# Design review: an antibody Fv against a Microviridae nonstructural protein

The surface this antibody covers on its target, a nonstructural protein from Microviridae sp., combines strands, a short loop and helices. The heavy chain (HC) lies over the strands and loop and reaches the start of a helix, while the light chain (LC) rests on the helices.

Target sequence: MVLNAYSIYDVKAANYRTPFFCSTNGMATRMFSDLAADQQSIVFKHPDDFKLYFIGTFDDYSGELDRVNVPEFLATASDFMAKA

Starting design: VH: EVQLVESGGGLVQPGGSLRLSCATSGFTLSKYAMSWVRQPPGKALEWLGFIQSEAQRDTTEYSASVKGRFSISRDNSQSILYLQMNTLRAEDSATYYCARLNKNNDEALYWGQGTSVTVSS VL: DIVMTQSPSSLAVSAGEKVTMSCKSSQSLSGSGYKINWLAWYQQKPGQSPKLLIYWASKRHSGVPDRFTGSGSGTDFTLTINGVQAEDLAVYYCKQSFDGHTFGGGTKLELK

The predicted pose of the binder on its target:
Amino acid sequence: MVLNAYSIYDVKAANYRTPFFCSTNGMATRMFSDLAADQQSIVFKHPDDFKLYFIGTFDDYSGELDRVNVPEFLATASDFMAKA
Amino acid sequence: EVQLVESGGGLVQPGGSLRLSCATSGFTLSKYAMSWVRQPPGKALEWLGFIQSEAQRDTTEYSASVKGRFSISRDNSQSILYLQMNTLRAEDSATYYCARLNKNNDEALYWGQGTSVTVSS
Amino acid sequence: DIVMTQSPSSLAVSAGEKVTMSCKSSQSLSGSGYKINWLAWYQQKPGQSPKLLIYWASKRHSGVPDRFTGSGSGTDFTLTINGVQAEDLAVYYCKQSFDGHTFGGGTKLELK
């Protein structure tokens, strides 16, 4: 089974957080939006600083992890916030 | 300009097979998730399934109504999306649309004009 | 499986009137503590393919006129057209994308 790999880029730390896996972009975006809505998360506190990327795939049969050459931008956490 | 043009519809007998084509232009097909949606005459839209981008290994999913009978594939070099329909039934009679999905919410942003399939003896 | 129910099945109004139509889901379309609802609205004019109007329950897609407003949360959603115009003659479908993809039965808008 092939899973899509995603990561959240922290603009201020200039790094990618530990990857997570979902079956589709929509599911990954939903998970990221849930994190952006969690008042305890750093993503909620600094939503302009966190960006969701698709970064590759993982095949759980072979153990093969393949990266894309360039991470594909999907959303910024502030995209899910209500206007003040 | 993004364009999607379906073809290959027609009259087919129950139990038969048909392959629909969706010619795409104005974007790189391999980089997008694509879907098929159908609409029986005078009835609601029905989501059939999707195929993910080439970077996502062309992974497919199908609705329960067509799983095992229909398959989605594409030829990225020719920019054509396919719907292979096997073991057709009268309830498969509909207009069939291809659509390009938005990358972050999976909503169907661009649609073709549709091709008509009639399953009848 | 999430069932989507739209009402009314049809309605007729005069140009310039305000119209509301309902979409109800059998399950909540939002996560715990989450404000985004995975509900979209599509417009299908006679003889045409569908067109995305609203996603995430209330976000207008680029180019959609301001008279179209999506609202609601959880299981109850509303599409409002404030000042209906002749070109709004269409069937309107809601669609959930929380678990799989499911369209509602549609609401047909007719002009008097």
């Amino acid at each position: 089974m092939v899973l899509n790999a995603y990561s959240i880029y922290d603009v201020k730390a200039a790094n990618y957080r530990t990857p997570f896996f979902c079956s589709t972009n929509g599911m990954a975006t939903r998970m990221f939006s849930d994190l952006a809505a969690d008042q305890q998360s750093i993503v909620f506190k600094h939503p302009d600083d966190f960006k969701l990327y698709f970064i590759g795939t993982f095949d759980d049969y072979s153990g093969e992890l393949d990266r894309v050459n360039v991470p594909e931008f999907l959303a910024t956490a502030s995209d899910f916030m209500a206007k003040a | 300009e993004v364009q999607l043009v379906e073809s290959g519809g027609g009259l087919v007998q129950p139990g038969g097979s048909l392959r629909l084509s969706c010619a795409t232009s104005g974007f790189t097909l391999s980089k997008y998730a694509m879907s098929w949606v159908r609409q029986p005459p005078g009835k609601a839209l029905e989501w059939l399934g999707f195929i993910q981008s080439e970077a996502q290994r062309d992974t497919t999913e199908y609705s329960a109504s067509v799983k095992g009978r229909f398959s989605i594939s594409r030829d990225n070099s020719q920019s054509i999306l396919y719907l292979q329909m096997n073991t057709l039934r009268a309830e498969d009679s509909a207009t069939y649309y291809c659509a390009r999905l938005n990358k972050n919410n999976d909503e169907a942003l661009y649609w073709g004009q549709g091709t008509s399939v009639t399953v009848s003896s | 499986d999430i069932v989507m129910t739209q009402s009314p099945s049809s309605l007729a109004v005069s140009a310039g009137e305000k119209v509301t139509m309902s979409c109800k889901s059998s399950q909540s379309l939002s996560g715990s503590g989450y404000k985004i609802n995975w509900l979209a609205w599509y417009q299908q004019k006679p003889g045409q393919s569908p067109k995305l109007l609203i996603y995430w329950a209330s976000k207008r897609h680029s180019g959609v006129p301001d008279r179209f407003t999506g609202s609601g949360s959880g299981t109850d959603f509303t599409l409002t057209i404030n000042g209906v115009q002749a070109e709004d003659l269409a069937v309107y479908y809601c669609k959930q994308s929380f678990d799989g993809h499911t369209f509602g039965g549609g609401t047909k808008l007719e002009l008097k």

Numbering is sequential along each chain, and antibody residues carry HC or LC. Each variant is compared with the parent sequence, the best design up to that point. The structures and binding effects described here, however plausible, are computed predictions rather than measurements.

## 1. HC Lys103Tyr

If HC Lys103Tyr is introduced in CDR-H3, the predicted verdict for binding is no change. Tyrosine gives up lysine's packing and salt bridge with target Glu72 and leans on target Leu74, keeping the backbone hydrogen bond to target Asn25. Nearby, HC Asp106 loses its hydrogen bond to target Gly26. The trade appears even, and lysine stays.

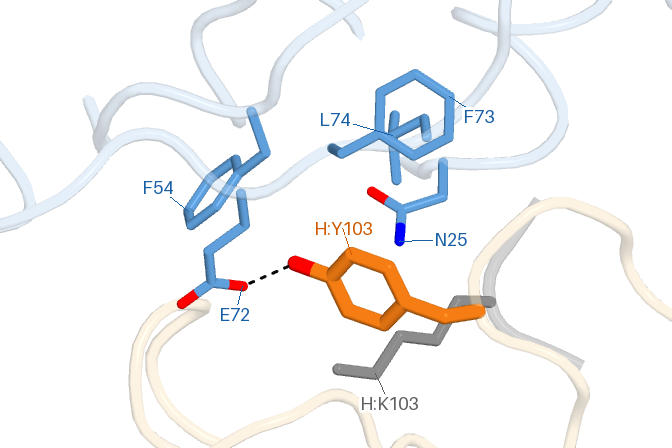
HC Lys103Tyr, with the old side chain gray, the new one orange, and target residues including Asn25, Glu72 and Leu74 blue. Dashes in these pictures mark polar contacts in a single prediction; some don't hold up in repeat predictions, and the text doesn't count them.

## 2. HC Lys103Asn

Set against the parent sequence, HC Lys103Asn is indistinguishable in predicted binding. Asparagine keeps only the backbone hydrogen bond to target Asn25, and HC Asp106 again loses its bond to target Gly26. With no new packing to compensate, this suggests that the salt bridge to target Glu72 contributes little. Lysine is retained.

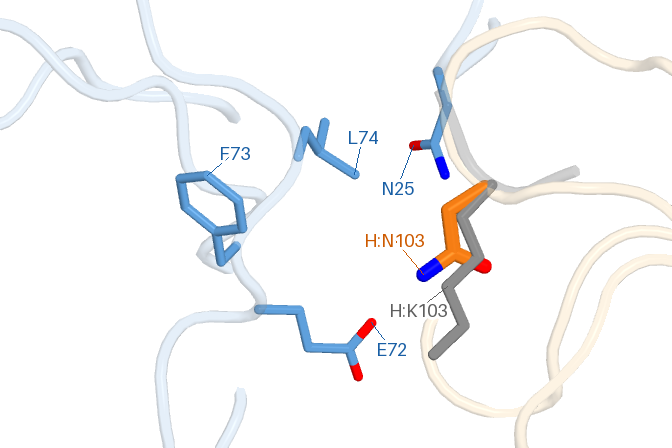
HC Lys103Asn beside target Asn25, Glu72 and Leu74.

## 3. LC Lys35Leu

With LC Lys35Leu in CDR-L1, the modelled association seems to improve. Lysine has no lasting contact, whereas leucine nestles against target Ala36, Ala37, Phe80 and Met81. Covering this nonpolar patch probably explains the gain. Elsewhere, LC Lys59 gains a hydrogen bond to the backbone of target Asp79, and HC Lys103 lets go of target Glu72. This variant becomes the parent sequence.

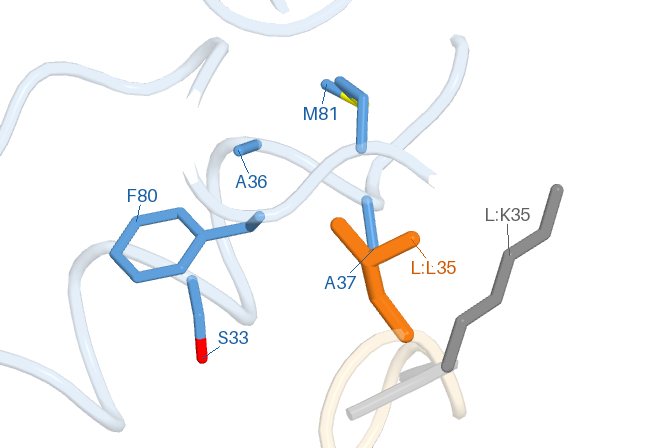
LC Lys35Leu with target Ala36, Ala37, Phe80 and Met81.

## 4. LC Ile36Leu

The LC Ile36Leu substitution seems to do nothing for predicted binding. Both isomers rest against target Ser33 and Phe80, so branching appears unimportant at this CDR-L1 position. The salt bridge from HC Lys103 to target Glu72 returns without evident benefit, and isoleucine stays.

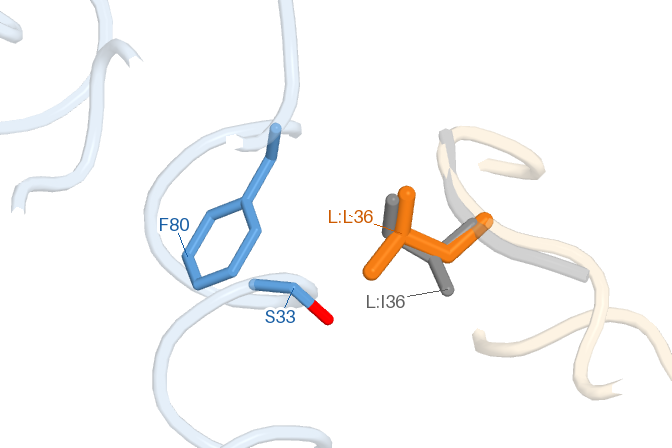
LC Ile36Leu beside target Ser33 and Phe80.

## 5. HC Phe50Gln

The HC Phe50Gln variant is predicted to be a worse binder than the parent sequence. The CDR-H2 ring lies against Thr24 in the target's loop, which glutamine only grazes. A flexible polar side chain is probably a poor replacement for that broad surface. New packing of HC Arg57 on target Asp66 and renewed contact between HC Lys103 and target Glu72 do not make up the difference, so phenylalanine remains.

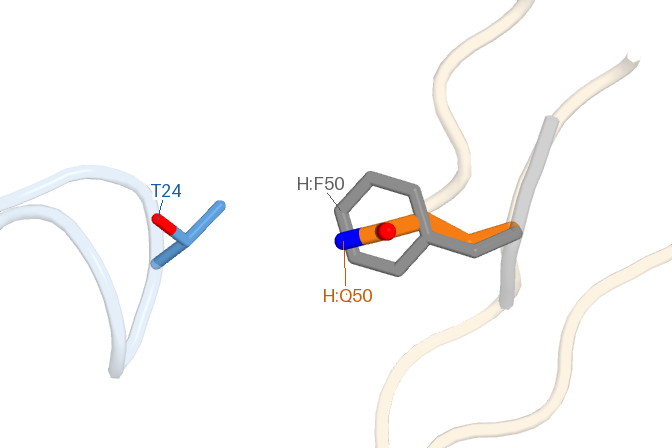
HC Phe50Gln next to target Thr24.

## 6. LC Trp38Asn

If LC Trp38Asn is introduced in CDR-L1, binding is expected to stay about the same. Tryptophan covers target Thr29 and Arg30, while asparagine touches only the arginine and adds a hydrogen bond to it. Further hydrogen bonds form from HC Asp106 to target Thr24 and from the LC Gly33 backbone to target Asp34. LC Leu35 also reaches target Ser33, but HC Phe50 comes away from target Thr24. Gains and losses may cancel, and the substitution is not adopted.

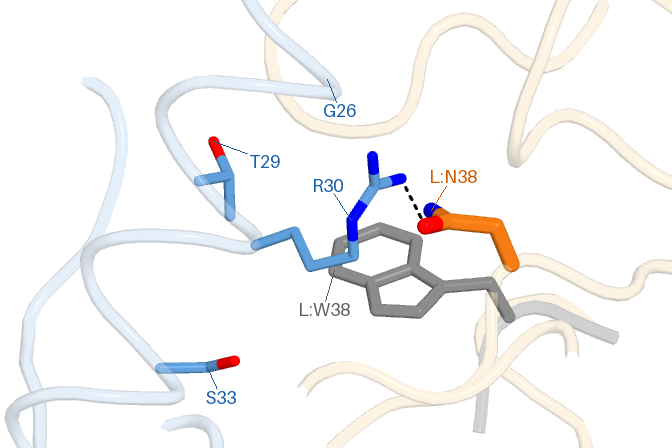
LC Trp38Asn with target Gly26, Thr29, Arg30 and Ser33.

## 7. HC Arg57Asn

Compared with the parent sequence, HC Arg57Asn has inferior computed binding. From CDR-H2, arginine lies across target Val2 and Thr57, hydrogen-bonds to that threonine and forms a salt bridge with target Asp66. Asparagine retains only the valine contact, probably because it lacks the reach and charge for this strand surface. Arginine stays.

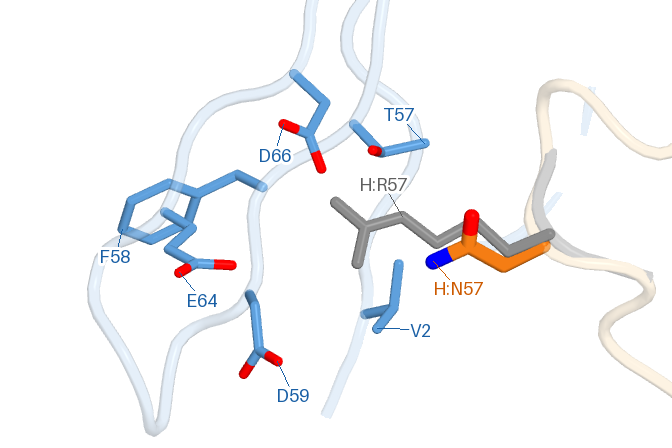
HC Arg57Asn near target Val2, Thr57 and Asp66.

## 8. LC Gly31Phe

With LC Gly31Phe in CDR-L1, the modelled association deteriorates sharply. Glycine only brushes target Asp34, and the new ring settles on target Arg30. However, LC Ser32 loses its backbone hydrogen bond to target Asp34, and LC Leu35 loses target Ala36 and Phe80. The added bulk probably shifts the loop off more valuable contacts. Glycine is kept.

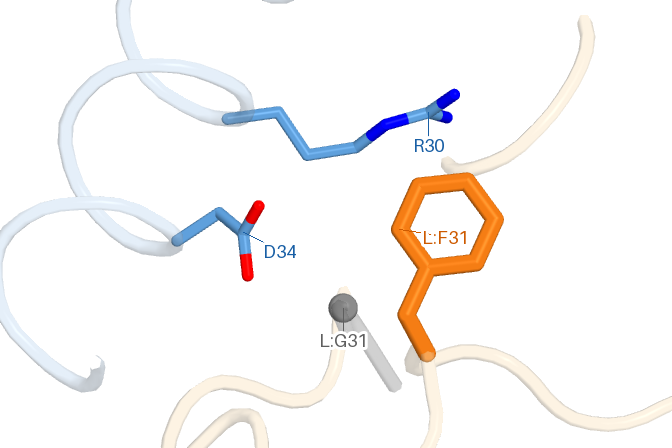
LC Gly31Phe beside target Arg30 and Asp34.

## 9. LC Trp56Val

The LC Trp56Val substitution in CDR-L2 seems to hurt predicted binding. Tryptophan presses against target Phe80, whereas valine holds no stable contact. LC Leu35 also loses target Ala36, Phe80 and Met81, which suggests that the large ring supports the surrounding hydrophobic cluster. The parent sequence stands.

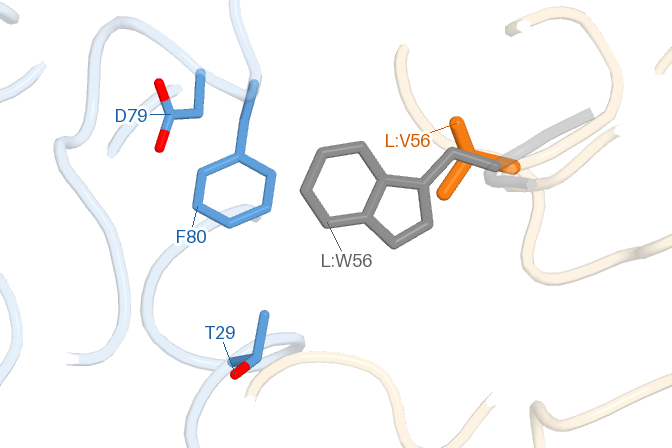
LC Trp56Val with target Thr29, Asp79 and Phe80.

## 10. HC Phe50Ala

The HC Phe50Ala variant is computed to bind less well than the parent sequence. Alanine falls short of target Thr24, and the restored salt bridge between HC Lys103 and target Glu72 does not compensate. Since polar and small nonpolar replacements both fare worse, the ring's bulk probably matters, perhaps also for supporting the antibody's own loops. Phenylalanine stays.

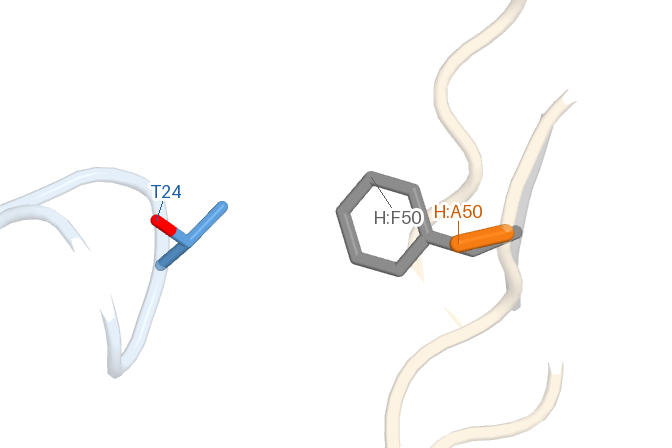
HC Phe50Ala next to target Thr24.

## 11. HC Arg57Lys

If HC Arg57Lys is introduced, the predicted verdict is improvement. Lysine preserves the contacts with target Val2 and Thr57 and the salt bridge to target Asp66, against which it now also packs. The hydrogen bond to the threonine disappears. Taken with the asparagine result, this suggests that a long, positive side chain matters more than that bond. The substitution joins the parent sequence.

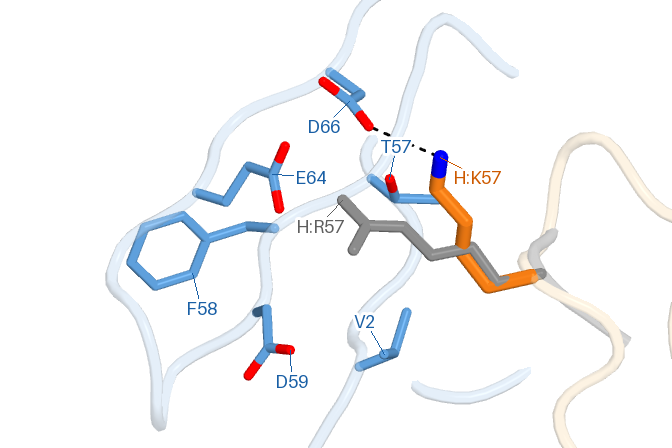
HC Arg57Lys near target Val2, Thr57 and Asp66.

## 12. LC Ile36Leu

Set against the updated parent sequence, LC Ile36Leu is again indistinguishable in predicted binding. Here isoleucine contacts only target Phe80. Leucine adds target Ser33, and the LC Gly33 backbone gains a hydrogen bond to target Asp34. These additions apparently count for little, and isoleucine is retained.

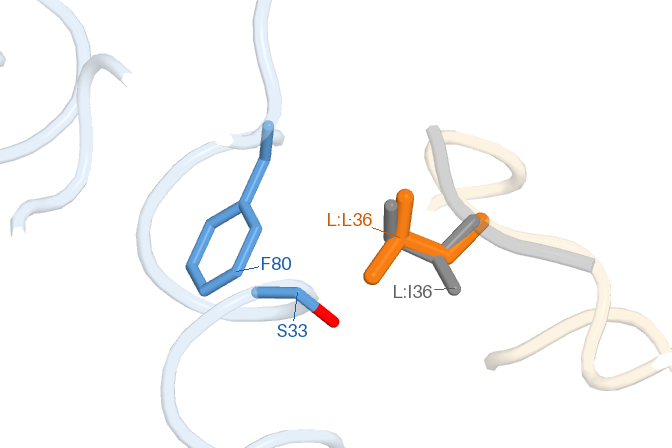
LC Ile36Leu with target Ser33 and Phe80.

## 13. HC Asp106Leu

With HC Asp106Leu in CDR-H3, the computed association seems to improve. Aspartate hydrogen-bonds to the backbone of target Gly26 in the starting design, but in the parent sequence it only skims target Thr24 and Gly26. Leucine fits against that glycine, and HC Asn104 gains packing on target Thr29. A nonpolar side chain probably suits this spot better than a charge with no steady partner. The substitution is carried forward.

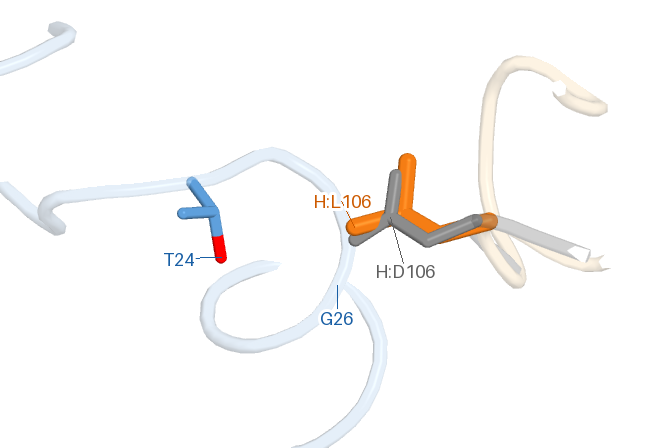
HC Asp106Leu beside target Thr24 and Gly26.

## 14. LC Gly33Leu

The LC Gly33Leu substitution in CDR-L1 is predicted to hurt binding severely. Leucine turns a glancing touch on target Ala37 into packing and nothing is lost elsewhere, so the contacts do not explain the result. The loop may need a backbone shape that glycine adopts more easily. Glycine stays.

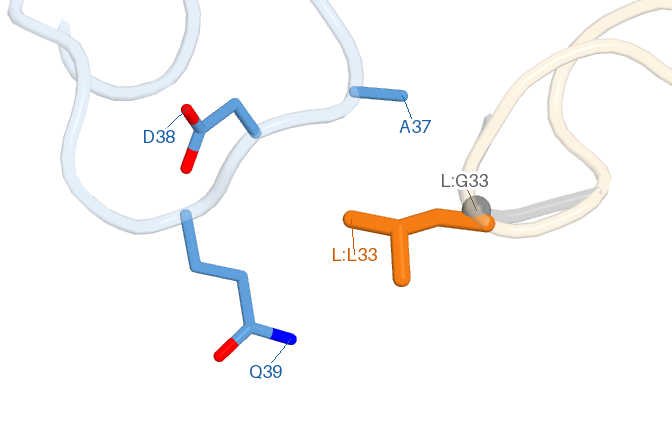
LC Gly33Leu near target Ala37, Asp38 and Gln39.

## 15. LC Tyr34Lys

The LC Tyr34Lys variant is predicted to be about as good a binder as the parent sequence. Neither side chain at this CDR-L1 position keeps in contact with the target, which probably explains the tolerance. Tyrosine remains.

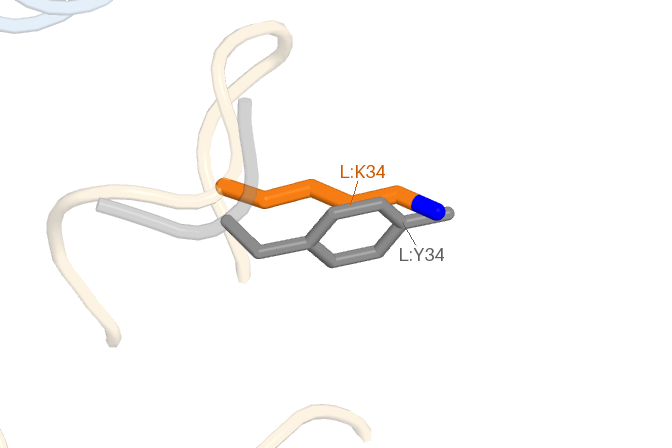
LC Tyr34Lys, with no target residue close enough to be drawn.

## The resulting design

The best design combines HC Arg57Lys/Asp106Leu with LC Lys35Leu. Its predicted binding is far better than that of the starting design, and its interface is modelled with confidence.

Final design: VH: EVQLVESGGGLVQPGGSLRLSCATSGFTLSKYAMSWVRQPPGKALEWLGFIQSEAQKDTTEYSASVKGRFSISRDNSQSILYLQMNTLRAEDSATYYCARLNKNNLEALYWGQGTSVTVSS VL: DIVMTQSPSSLAVSAGEKVTMSCKSSQSLSGSGYLINWLAWYQQKPGQSPKLLIYWASKRHSGVPDRFTGSGSGTDFTLTINGVQAEDLAVYYCKQSFDGHTFGGGTKLELK

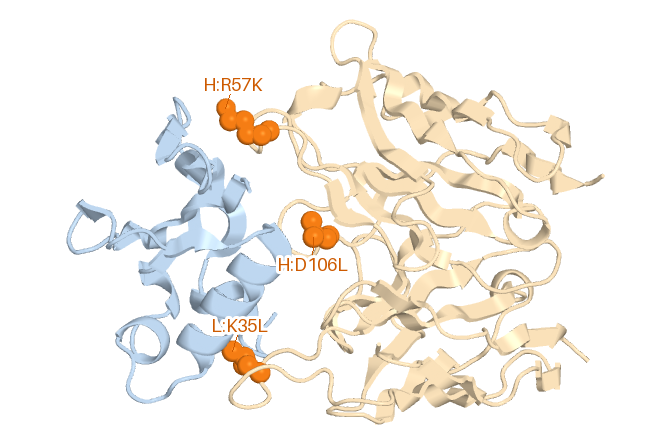
The final complex, with the target pale blue, the antibody pale orange and the substituted side chains as orange spheres.

## What this target wants from a binder

Around target Phe80, the predictions favor hydrophobic cover: leucine at LC 35, tryptophan at LC 56, and isoleucine or leucine at LC 36. They also favor phenylalanine at HC 50 by target Thr24, leucine at HC 106 against target Gly26, and a long positive side chain at HC 57, preferably lysine, facing target Asp66. HC Gln52, Gln56 and Asn104 supply hydrogen bonds in both the starting and final designs, though no variant tests them.

HC 103, LC 34 and LC 38 tolerate the replacements tried. The predictions disfavor removing the rings at HC 50 and LC 56, placing a short neutral residue at HC 57 and, most strongly, putting bulky side chains in place of LC Gly31 or Gly33, even when they make a new contact.